Side-chain replacements in a nanobody against a DUF1415 protein

The target is a DUF1415 domain-containing protein from a Porticoccaceae bacterium: MSCKKSLEVEKQIRDWLYNFVIDLNLCPFARSVISDKSMRIAVYESSDLKKIIDSFLFELNLIQSVDQVEVSTTLMVLPNSLSDFDEYLSFIDLAEELMAEVGLEGIIQLASFHPKYQFEGESADSVSHFTNRSPYPIVHFLREDMVTQAINNFDKPESISAKNIRTLEVMGLDEIRRRMSFKTQDVFN

The starting binder is a nanobody: QVKLQESGGGLVQPGGSLRLSCASSVPNFSLYIMGWYRQAPGKQRELVAGITGDGRTNYADSVKGRFTISRDDAKNTVFLQMNSLTTEDTAVYYCNALRLFLFGMSAYWGQGTQVTVSS

The predicted pose of the binder on its target:
């Protein structure tokens, strides 16, 4: 069974969250979500796009049908698919269309993480891209009201992006790679 | 393609005023924290003003009391009213759209509009 591989992937994702996202304070909201034990990590090992679409719809229905205390957020992790960033972005566009068709636009949001993530309009070698780089492609399901409430209760949220870029610039690429919790794989290429 | 287009820059005398606008094609504009940054030659880009979706504003100390940021969510547009301008306000001004998530973010930049304050 692939249960052992899925558990290894889940551990890699948790290590990334702790050793990179939280430790560098890249997202000041992350600590409360992770420690709440309501964060769902769902690993899908299929490389079949049709199965991945079915899994996306399952996770979408799950998060909208259960209470925030049971599932506050979901990380849908795709270790064997969508390794090409353009293909991943096409899937995100499809996922957004599907979400709108089922009436969940404005209720559920999708955030993107990918090993090769690149912010549009920034230099390809900018360290800022590591804000959204992950060990595997991820579709992150978020409850809009939860995100909105977190931002509304946060002082000076407009400065978070510049602070993150400064943190990553001071750290430099070698230390960034060391803090990423997974082994040196071609996910960064 | 998401695009941010700044307008309203130009040449102005010290003590004068300008109003910058930024039209945005970001989806769900009300979820974005809109910001104005500026970069003078040889200097790092700095945050000038920011406004959240619920209307909270913040300003750099150097512009407090002189600049006002506002947004019109019906028109997907953010504005910067700049009064009492000095030569130290000369810079390229950039519009920024920032959407924060629990992890990660989305961020977009305009191409910039030149503001020149010259006596």
């Amino acid at each position: 069974m692939s249960c052992k591989k899925s558990l290894e992937v889940e551990k890699q994702i948790r290590d990334w969250l702790y050793n990179f996202v939280i430790d560098l304070n890249l997202c000041p909201f992350a600590r409360s979500v992770i420690s709440d034990k309501s964060m769902r990590i769902a690993v899908y090992e299929s490389s079949d796009l049709k199965k991945i679409i079915d899994s996306f719809l399952f996770e979408l229905n799950l998060i909208q049908s259960v209470d925030q205390v049971e599932v506050s957020t979901t990380l849908m992790v795709l270790p064997n698919s969508l390794s090409d960033f353009d293909e991943y972005l096409s899937f995100i566009d499809l996922a957004e269309e599907l979400m709108a068709e089922v009436g969940l636009e404005g209720i559920i949001q999708l955030a993107s993480f990918h090993p090769k993530y690149q912010f549009e309009g920034e230099s390809a070698d900018s360290v800022s891209h590591f804000t959204n780089r992950s060990p595997y492609p991820i579709v992150h399901f978020l409850r809009e009201d939860m995100v909105t409430q977190a931002i509304n209760n946060f002082d000076k949220p407009e400065s978070i992006s510049a602070k993150n870029i400064r943190t990553l610039e001071v750290m430099g690429l070698d230390e960034i790679r060391r803090r990423m919790s997974f082994k040196t794989q071609d996910v960064f290429n | 393609q998401v695009k941010l287009q700044e307008s309203g820059g130009g040449l102005v005398q010290p003590g004068g005023s300008l109003r910058l606008s930024c039209a945005s094609s970001v989806p769900n504009f009300s979820l974005y924290i809109m910001g104005w940054y500026r970069q003078a030659p040889g200097k790092q880009r700095e945050l000038v003003a920011g406004i959240t979706g619920d209307g909270r504003t913040n300003y750099a100390d150097s512009v407090k009391g002189r600049f006002t940021i506002s947004r019109d969510d019906a028109k997907n547009t953010v504005f910067l009213q700049m009064n009492s301008l000095t030569t130290e306000d000369t810079a390229v001004y950039y519009c920024n759209a920032l959407r924060l998530f629990l992890f990660g973010m989305s961020a977009y930049w305009g191409q910039g509009t030149q503001v020149t304050v010259s006596s």

The site includes a hydrophobic patch formed by target residues such as Leu17, Phe29, Val33, Phe113 and Leu142. The binder's CDR3 loop meets it with Leu100, Phe101, Leu102 and Phe103, while CDR2 lies along the target stretch from Ile151 to Glu158 and CDR1 reaches target Glu144. Numbering is sequential along each chain, with no antibody scheme applied.

All structures and effects here are computed predictions, plausible but untested by experiment. Every replacement is in the binder, and each mutant is compared with the parent sequence, meaning the best design so far.

What happens when CDR3 Phe101 changes to Leu? Predicted affinity is lower. Leucine still touches target Ala111 and Leu142, so the aromatic ring may simply cover that surface better. Elsewhere, binder Arg99 gains a salt bridge to target Glu144, while framework Leu47 loses target Glu158 and Ser159.

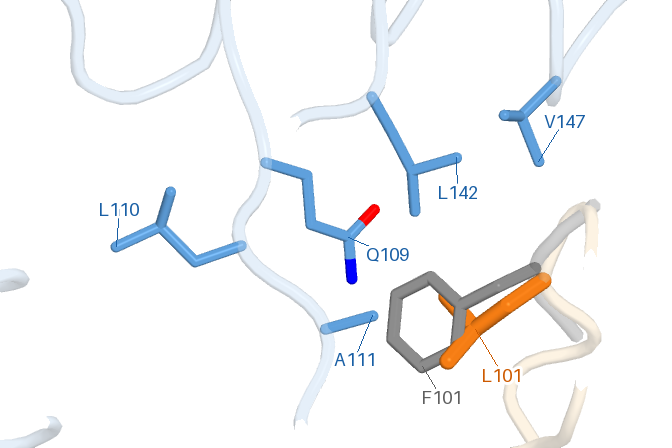
Phe101 to Leu near target Ala111 and Leu142, with the old side chain gray, the new one orange and target residues blue. Only one of the repeated predictions is pictured each time, with dashes for its possible hydrogen bonds; the text counts only contacts that most of the models share.

How does the binder fare with Thr52 to Ile in CDR2, plus Leu100 to Val and Ala107 to Asp in CDR3? The combination is predicted to be harmful. Position 52 trades target Pro157 for Ile151, and Asp107 gains a hydrogen bond to target Ser161. The shorter Val100 keeps target Phe29 and Ile160 but no longer reaches Ile151 or Pro157, a possible cost that this mutant does not isolate.

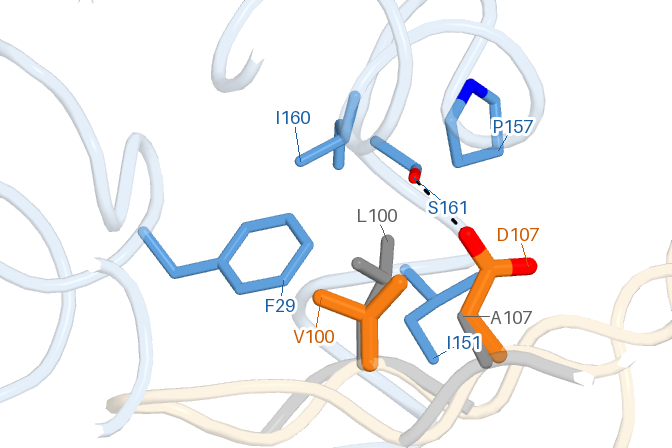
Leu100 to Val and Ala107 to Asp, with target Phe29, Ile151, Pro157, Ile160 and Ser161.

What follows from Asp54 to Gln in CDR2, with Phe103 to Val and Met105 to Thr in CDR3? Predicted affinity falls. Gln54 reaches target Thr148, but Val103 gives up target Ala30, Ile34, Met39 and Leu75. Thr105 loses methionine's packing against target Phe119, Thr131 and Ser161, along with the backbone hydrogen bond to Asn132. Either shortened CDR3 side chain could be responsible.

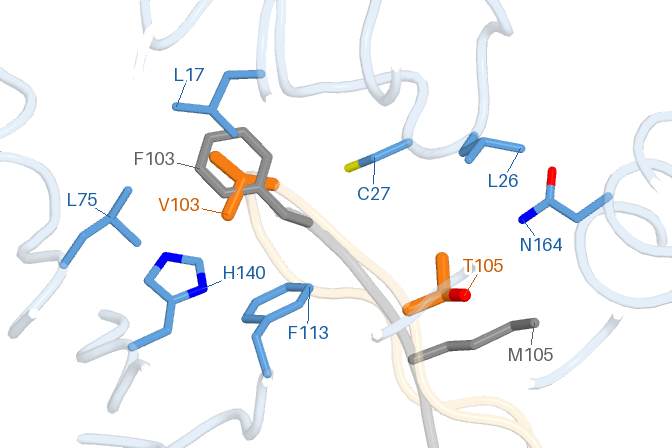
Phe103 to Val and Met105 to Thr, with target Leu17, Leu75, Phe113, His140 and Asn164.

What does Phe103 to Tyr do alone? It is predicted to be deleterious. The ring stays against target Leu17, Phe113 and His140, gaining Val21 and losing Ile34 and Leu75. A hydroxyl is costly to bury without a partner, and it probably suits this largely nonpolar pocket poorly.

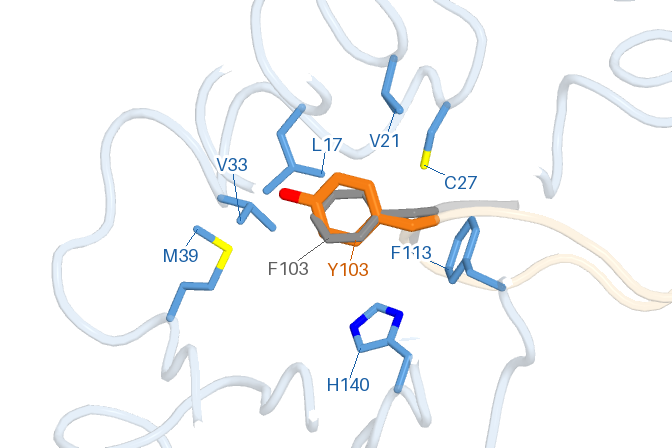
Phe103 to Tyr among target Leu17, Val21, Met39, Phe113 and His140.

What if CDR3 takes Leu100 to Phe, Phe103 to Met and Gly104 to Ala together? Predicted affinity is much lower. Phe100 keeps leucine's partners, Met103 keeps its predecessor's except target Ala30, and Ala104 settles against target Phe113. These modest contact changes do not explain so large a drop.

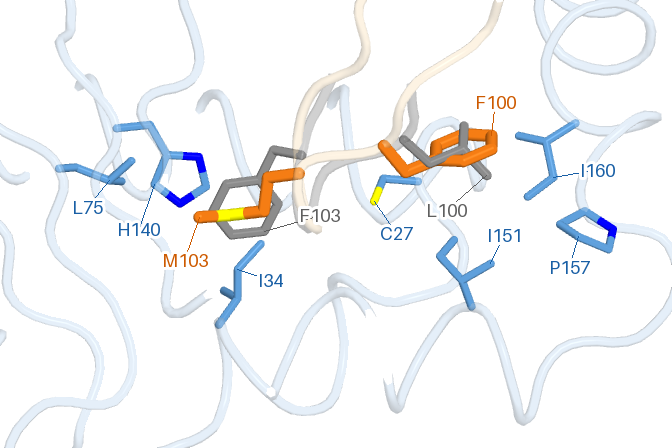
Leu100 to Phe and Phe103 to Met, with target Ile34, Leu75, His140, Ile151 and Ile160.

What is the effect of Gly50 to Ala in CDR2? The replacement is predicted to be beneficial, and it enters the parent sequence. Glycine only grazes target Glu158, whereas the new methyl group rests against it, plausibly filling a small gap. Binder Leu102 also gains target Met146, although binder Leu47 loses target Glu158 and Ser159, and binder Asn58 loses target Lys156.

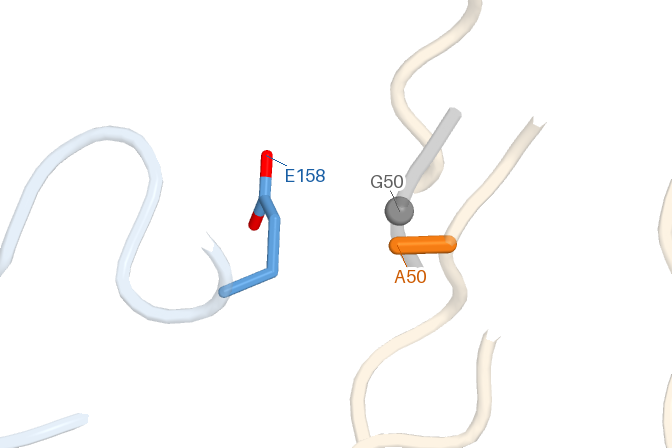
Gly50 to Ala beside target Glu158.

How does this parent sequence respond to Phe103 to Ile? The change is predicted to be neutral and is not kept. Isoleucine holds target Leu17, Ile34, Phe113 and His140 while releasing Ala30, Met39 and Leu75. The pocket apparently accepts a sizeable hydrophobic side chain without an aromatic ring.

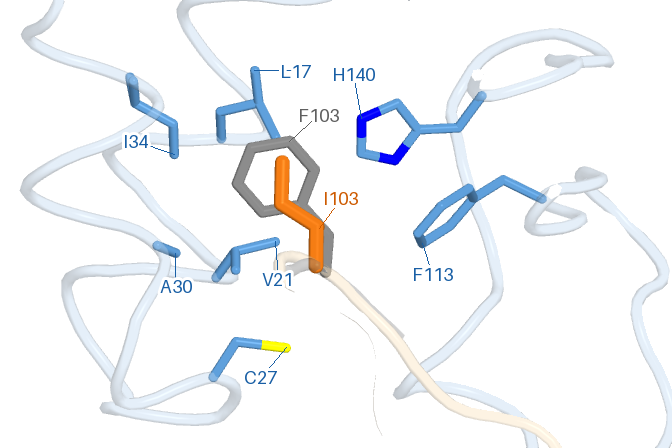
Phe103 to Ile among target Leu17, Ala30, Ile34, Phe113 and His140.

What comes of combining Ala50 to Pro, Leu100 to Ile and Phe101 to Leu? This mutant has lower predicted affinity. Pro50 and Leu101 retain the contacts at their positions, but Ile100 loses target Ile151 and Pro157, and binder Asn58 loses its hydrogen bond to target Glu158. Since Leu101 is also unfavorable alone, the cost may be shared.

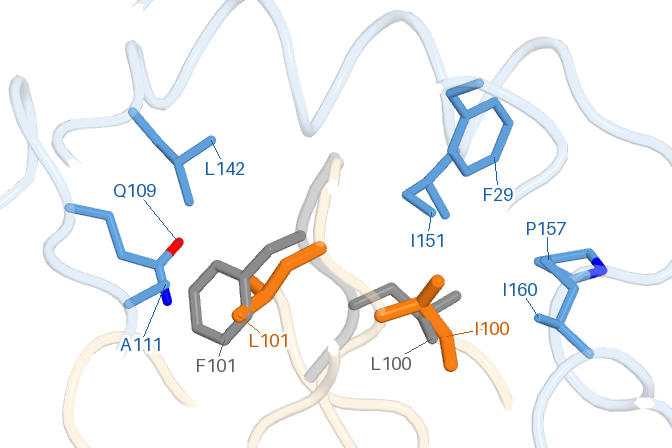
Leu100 to Ile and Phe101 to Leu, with target Ala111, Leu142, Ile151, Pro157 and Ile160.

What about Leu100 to Phe by itself? It is predicted to be harmful. The ring keeps target Ile151 and Ile160 and gains Phe29, but loses Pro157. Leucine's shape seems to fit this spot better than a larger, flat side chain.

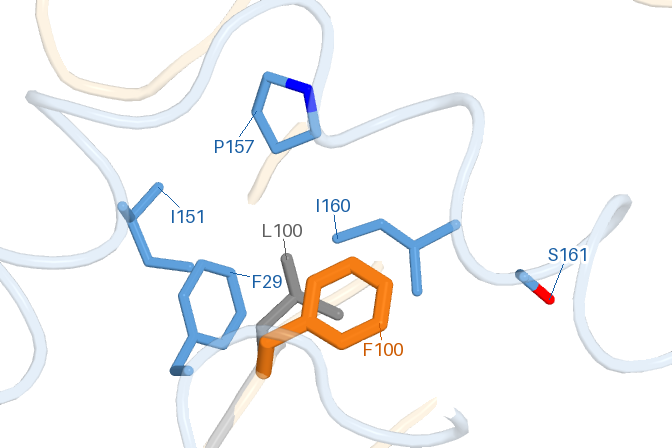
Leu100 to Phe near target Phe29, Ile151, Pro157 and Ile160.

How does Phe103 to Tyr behave with Ala50 in place? Predicted affinity is again lower. Tyrosine gains target Val21, this time losing Met39 and Leu75. The same result in both backgrounds strengthens the inference that the pocket disfavors the hydroxyl.

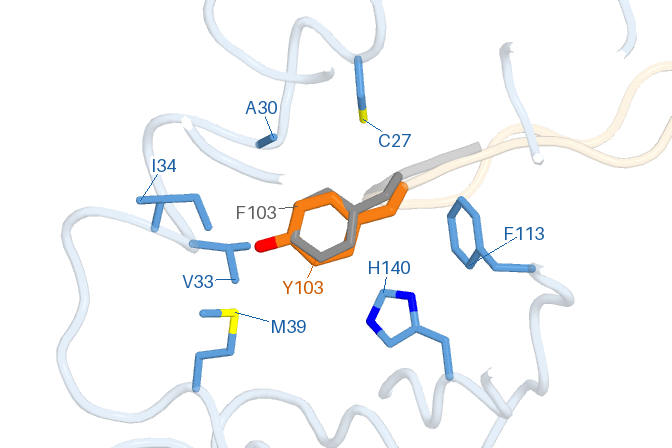
Phe103 to Tyr among target Ala30, Ile34, Met39, Phe113 and His140.

What happens with Asn28 to Arg in CDR1, Thr52 to Ile and Leu102 to Trp? Predicted affinity is higher, and all three join the parent sequence. Where asparagine only brushes target Glu105, Arg28 lies against it and forms a salt bridge with target Glu144, matching positive charge to an acidic surface. Ile52 makes firmer contact with target Pro157. Trp102 keeps target Val33, Leu142, Met146 and Val147 and adds Phe29, Thr73, His140 and Ala150. This mutant cannot show which replacement deserves the credit.

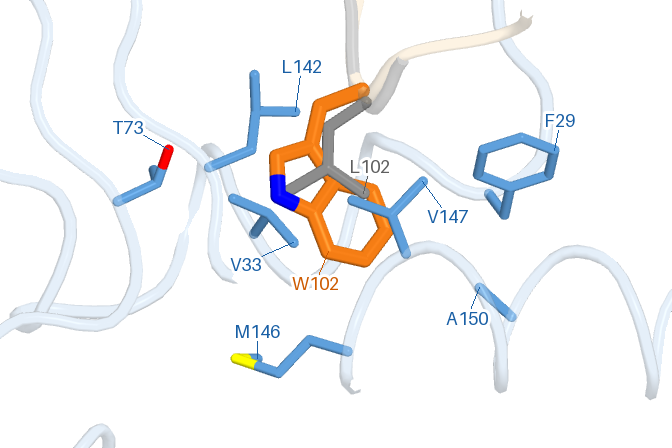
Leu102 to Trp among target Phe29, Val33, Thr73, Leu142, Met146, Val147 and Ala150.

What does Gly104 to Ser bring? It is predicted to be harmless but no improvement, so glycine stays. Serine closes in on target Phe113, which glycine scarcely contacts, while the neighboring binder Phe103 loses target Ala30, Ile34 and Leu75. The gains and losses may cancel.

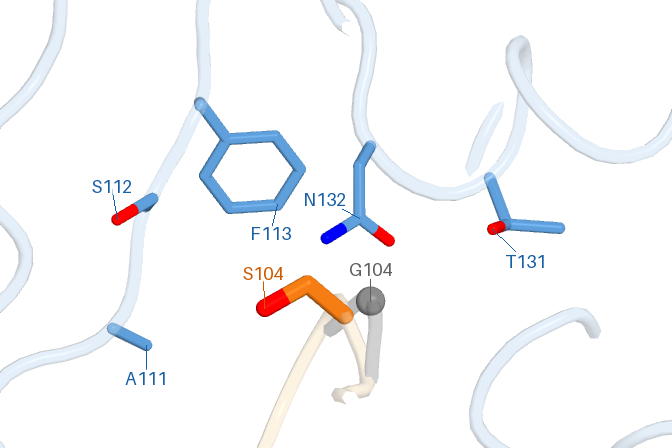
Gly104 to Ser near target Phe113, Thr131 and Asn132.

How do Arg56 to Lys in CDR2 and Leu98 to Thr and Gly104 to Leu in CDR3 act together? They are predicted to be strongly deleterious. The mutant cannot be placed reliably on the target, so its contacts are unknown. In the parent sequence, Arg56 hydrogen-bonds to the target backbone at Ile151, Asn152 and Phe154, and Leu98 touches target Ser161. Disrupting these interactions or crowding position 104 could account for the result.

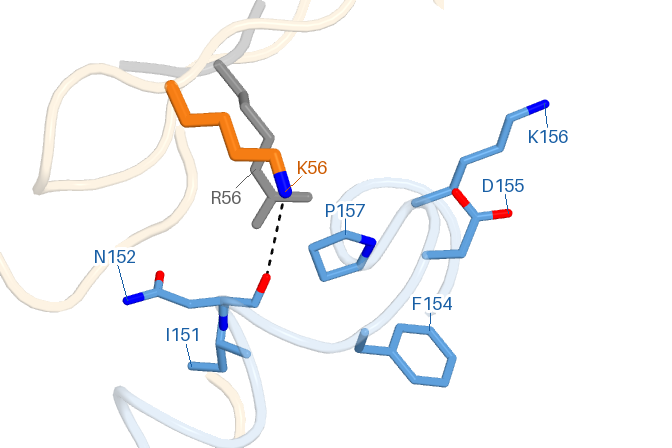
Arg56 to Lys, with target Ile151, Asn152 and Phe154.

What is the result of Arg28 to Phe, Arg99 to Ile and Phe103 to Tyr? Predicted affinity is far lower, and the model finds no trustworthy arrangement of the complex. Nonpolar side chains cannot reproduce Arg28's salt bridge to target Glu144 or a side-chain hydrogen bond from CDR3 position 99 to target Gln109. Such losses may compound the cost already seen for Tyr103.

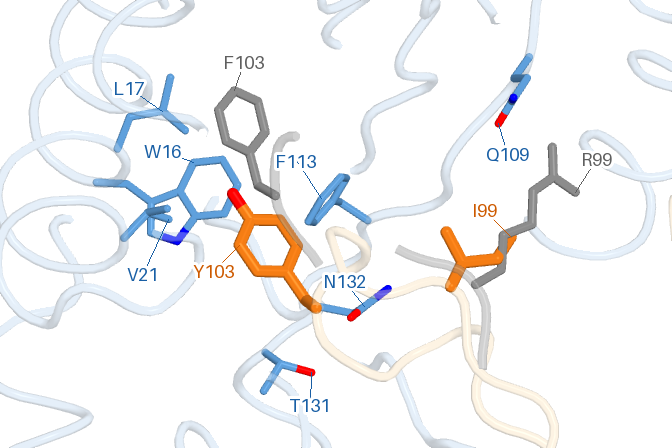
Arg99 to Ile and Phe103 to Tyr laid onto the parent's pose, with target Leu17, Val21, Gln109 and Phe113.

What if Arg99 changes to Asn? Predicted affinity is about the same, and arginine is retained. Asparagine also hydrogen-bonds to target Gln109, suggesting that this bond matters more here than length or positive charge.

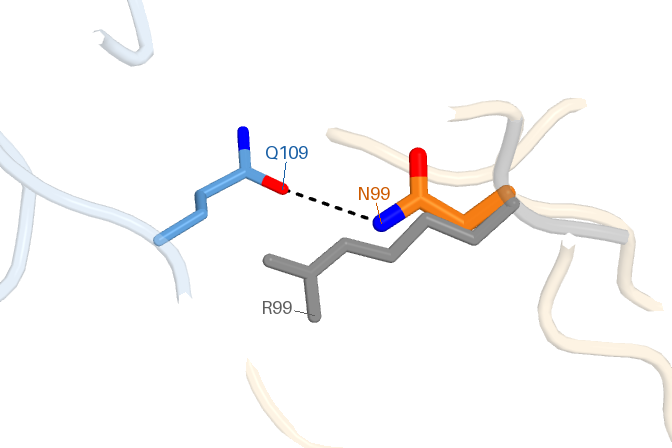
Arg99 to Asn beside target Gln109.

How does Asp54 to Asn fare? It is predicted to be helpful and is carried into the parent sequence. Aspartate hardly reaches target Asn152, whereas asparagine sits against it. The two are similar in size, so removing the negative charge may ease the approach. Other contacts shift too: binder Asn58 regains target Lys156, while binder Ile52 loses target Pro157 and binder Arg56 loses its hydrogen bond to target Ile151.

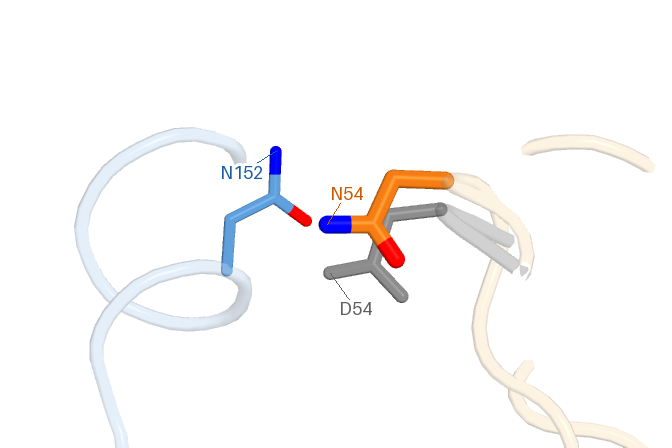
Asp54 to Asn beside target Asn152.

What happens on returning Trp102 to Leu? The reversal is predicted to be neutral, and tryptophan stays. Leucine keeps target Phe29, Val33, Leu142, Met146 and Val147 but loses Ala30, Ile34, Thr73, His140 and Ala150. Tryptophan's wider reach thus adds little in this background, hinting that Arg28 or Ile52 contributes to the earlier gain.

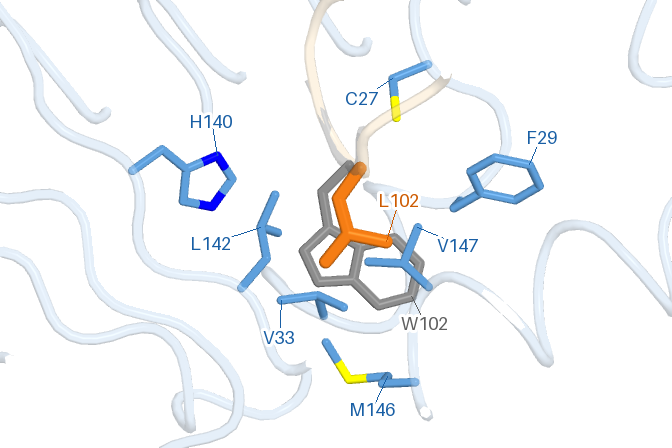
Trp102 to Leu among target Phe29, Val33, Leu142, Met146 and Val147.

What do Phe101 to Leu, Gly104 to Ser and Ala107 to Asp do together? Predicted affinity is essentially unchanged, and none is kept. Leu101 retains target Ala111 and Leu142, Ser104 meets target Phe113, and Asp107 adds a hydrogen bond to target Ser161, while binder Met105 loses target Phe119. The new contacts may offset the cost that Leu101 shows alone.

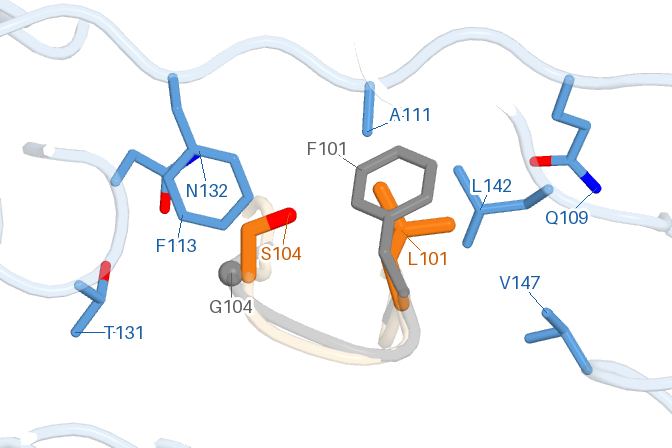
Phe101 to Leu and Gly104 to Ser, with target Ala111, Phe113, Asn132 and Leu142.

The best design carries Asn28 to Arg, Gly50 to Ala, Thr52 to Ile, Asp54 to Asn and Leu102 to Trp. Its predicted affinity is far higher than that of the starting binder, and its interface is modelled with confidence.

Its sequence is: QVKLQESGGGLVQPGGSLRLSCASSVPRFSLYIMGWYRQAPGKQRELVAAIIGNGRTNYADSVKGRFTISRDDAKNTVFLQMNSLTTEDTAVYYCNALRLFWFGMSAYWGQGTQVTVSS

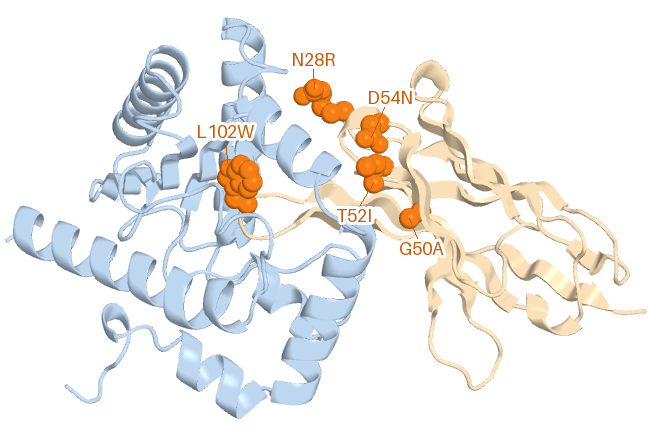
The whole final complex, with the target pale blue, the binder pale orange and side chains that differ from the start as orange spheres.

Against this target, the predictions favor a hydrophobic core in CDR3: leucine at binder position 100, phenylalanine at 101, tryptophan or leucine at 102, and phenylalanine or isoleucine at 103. Glycine or serine serves at 104, and arginine or asparagine at 99 supplies the hydrogen bond to target Gln109. Around that core, they favor alanine at 50 against target Glu158 and an uncharged asparagine at 54 against target Asn152. Binder Arg28 for its salt bridge, Arg56 for its bonds to the target backbone and Met105 for its packing look worth keeping, though none is tested alone.

The predictions disfavor tyrosine at 103, phenylalanine at 100 and leucine at 101 on its own. Less certainly, because the evidence comes from combined replacements, they also argue against valine or isoleucine at 100 and a bulky side chain at 104.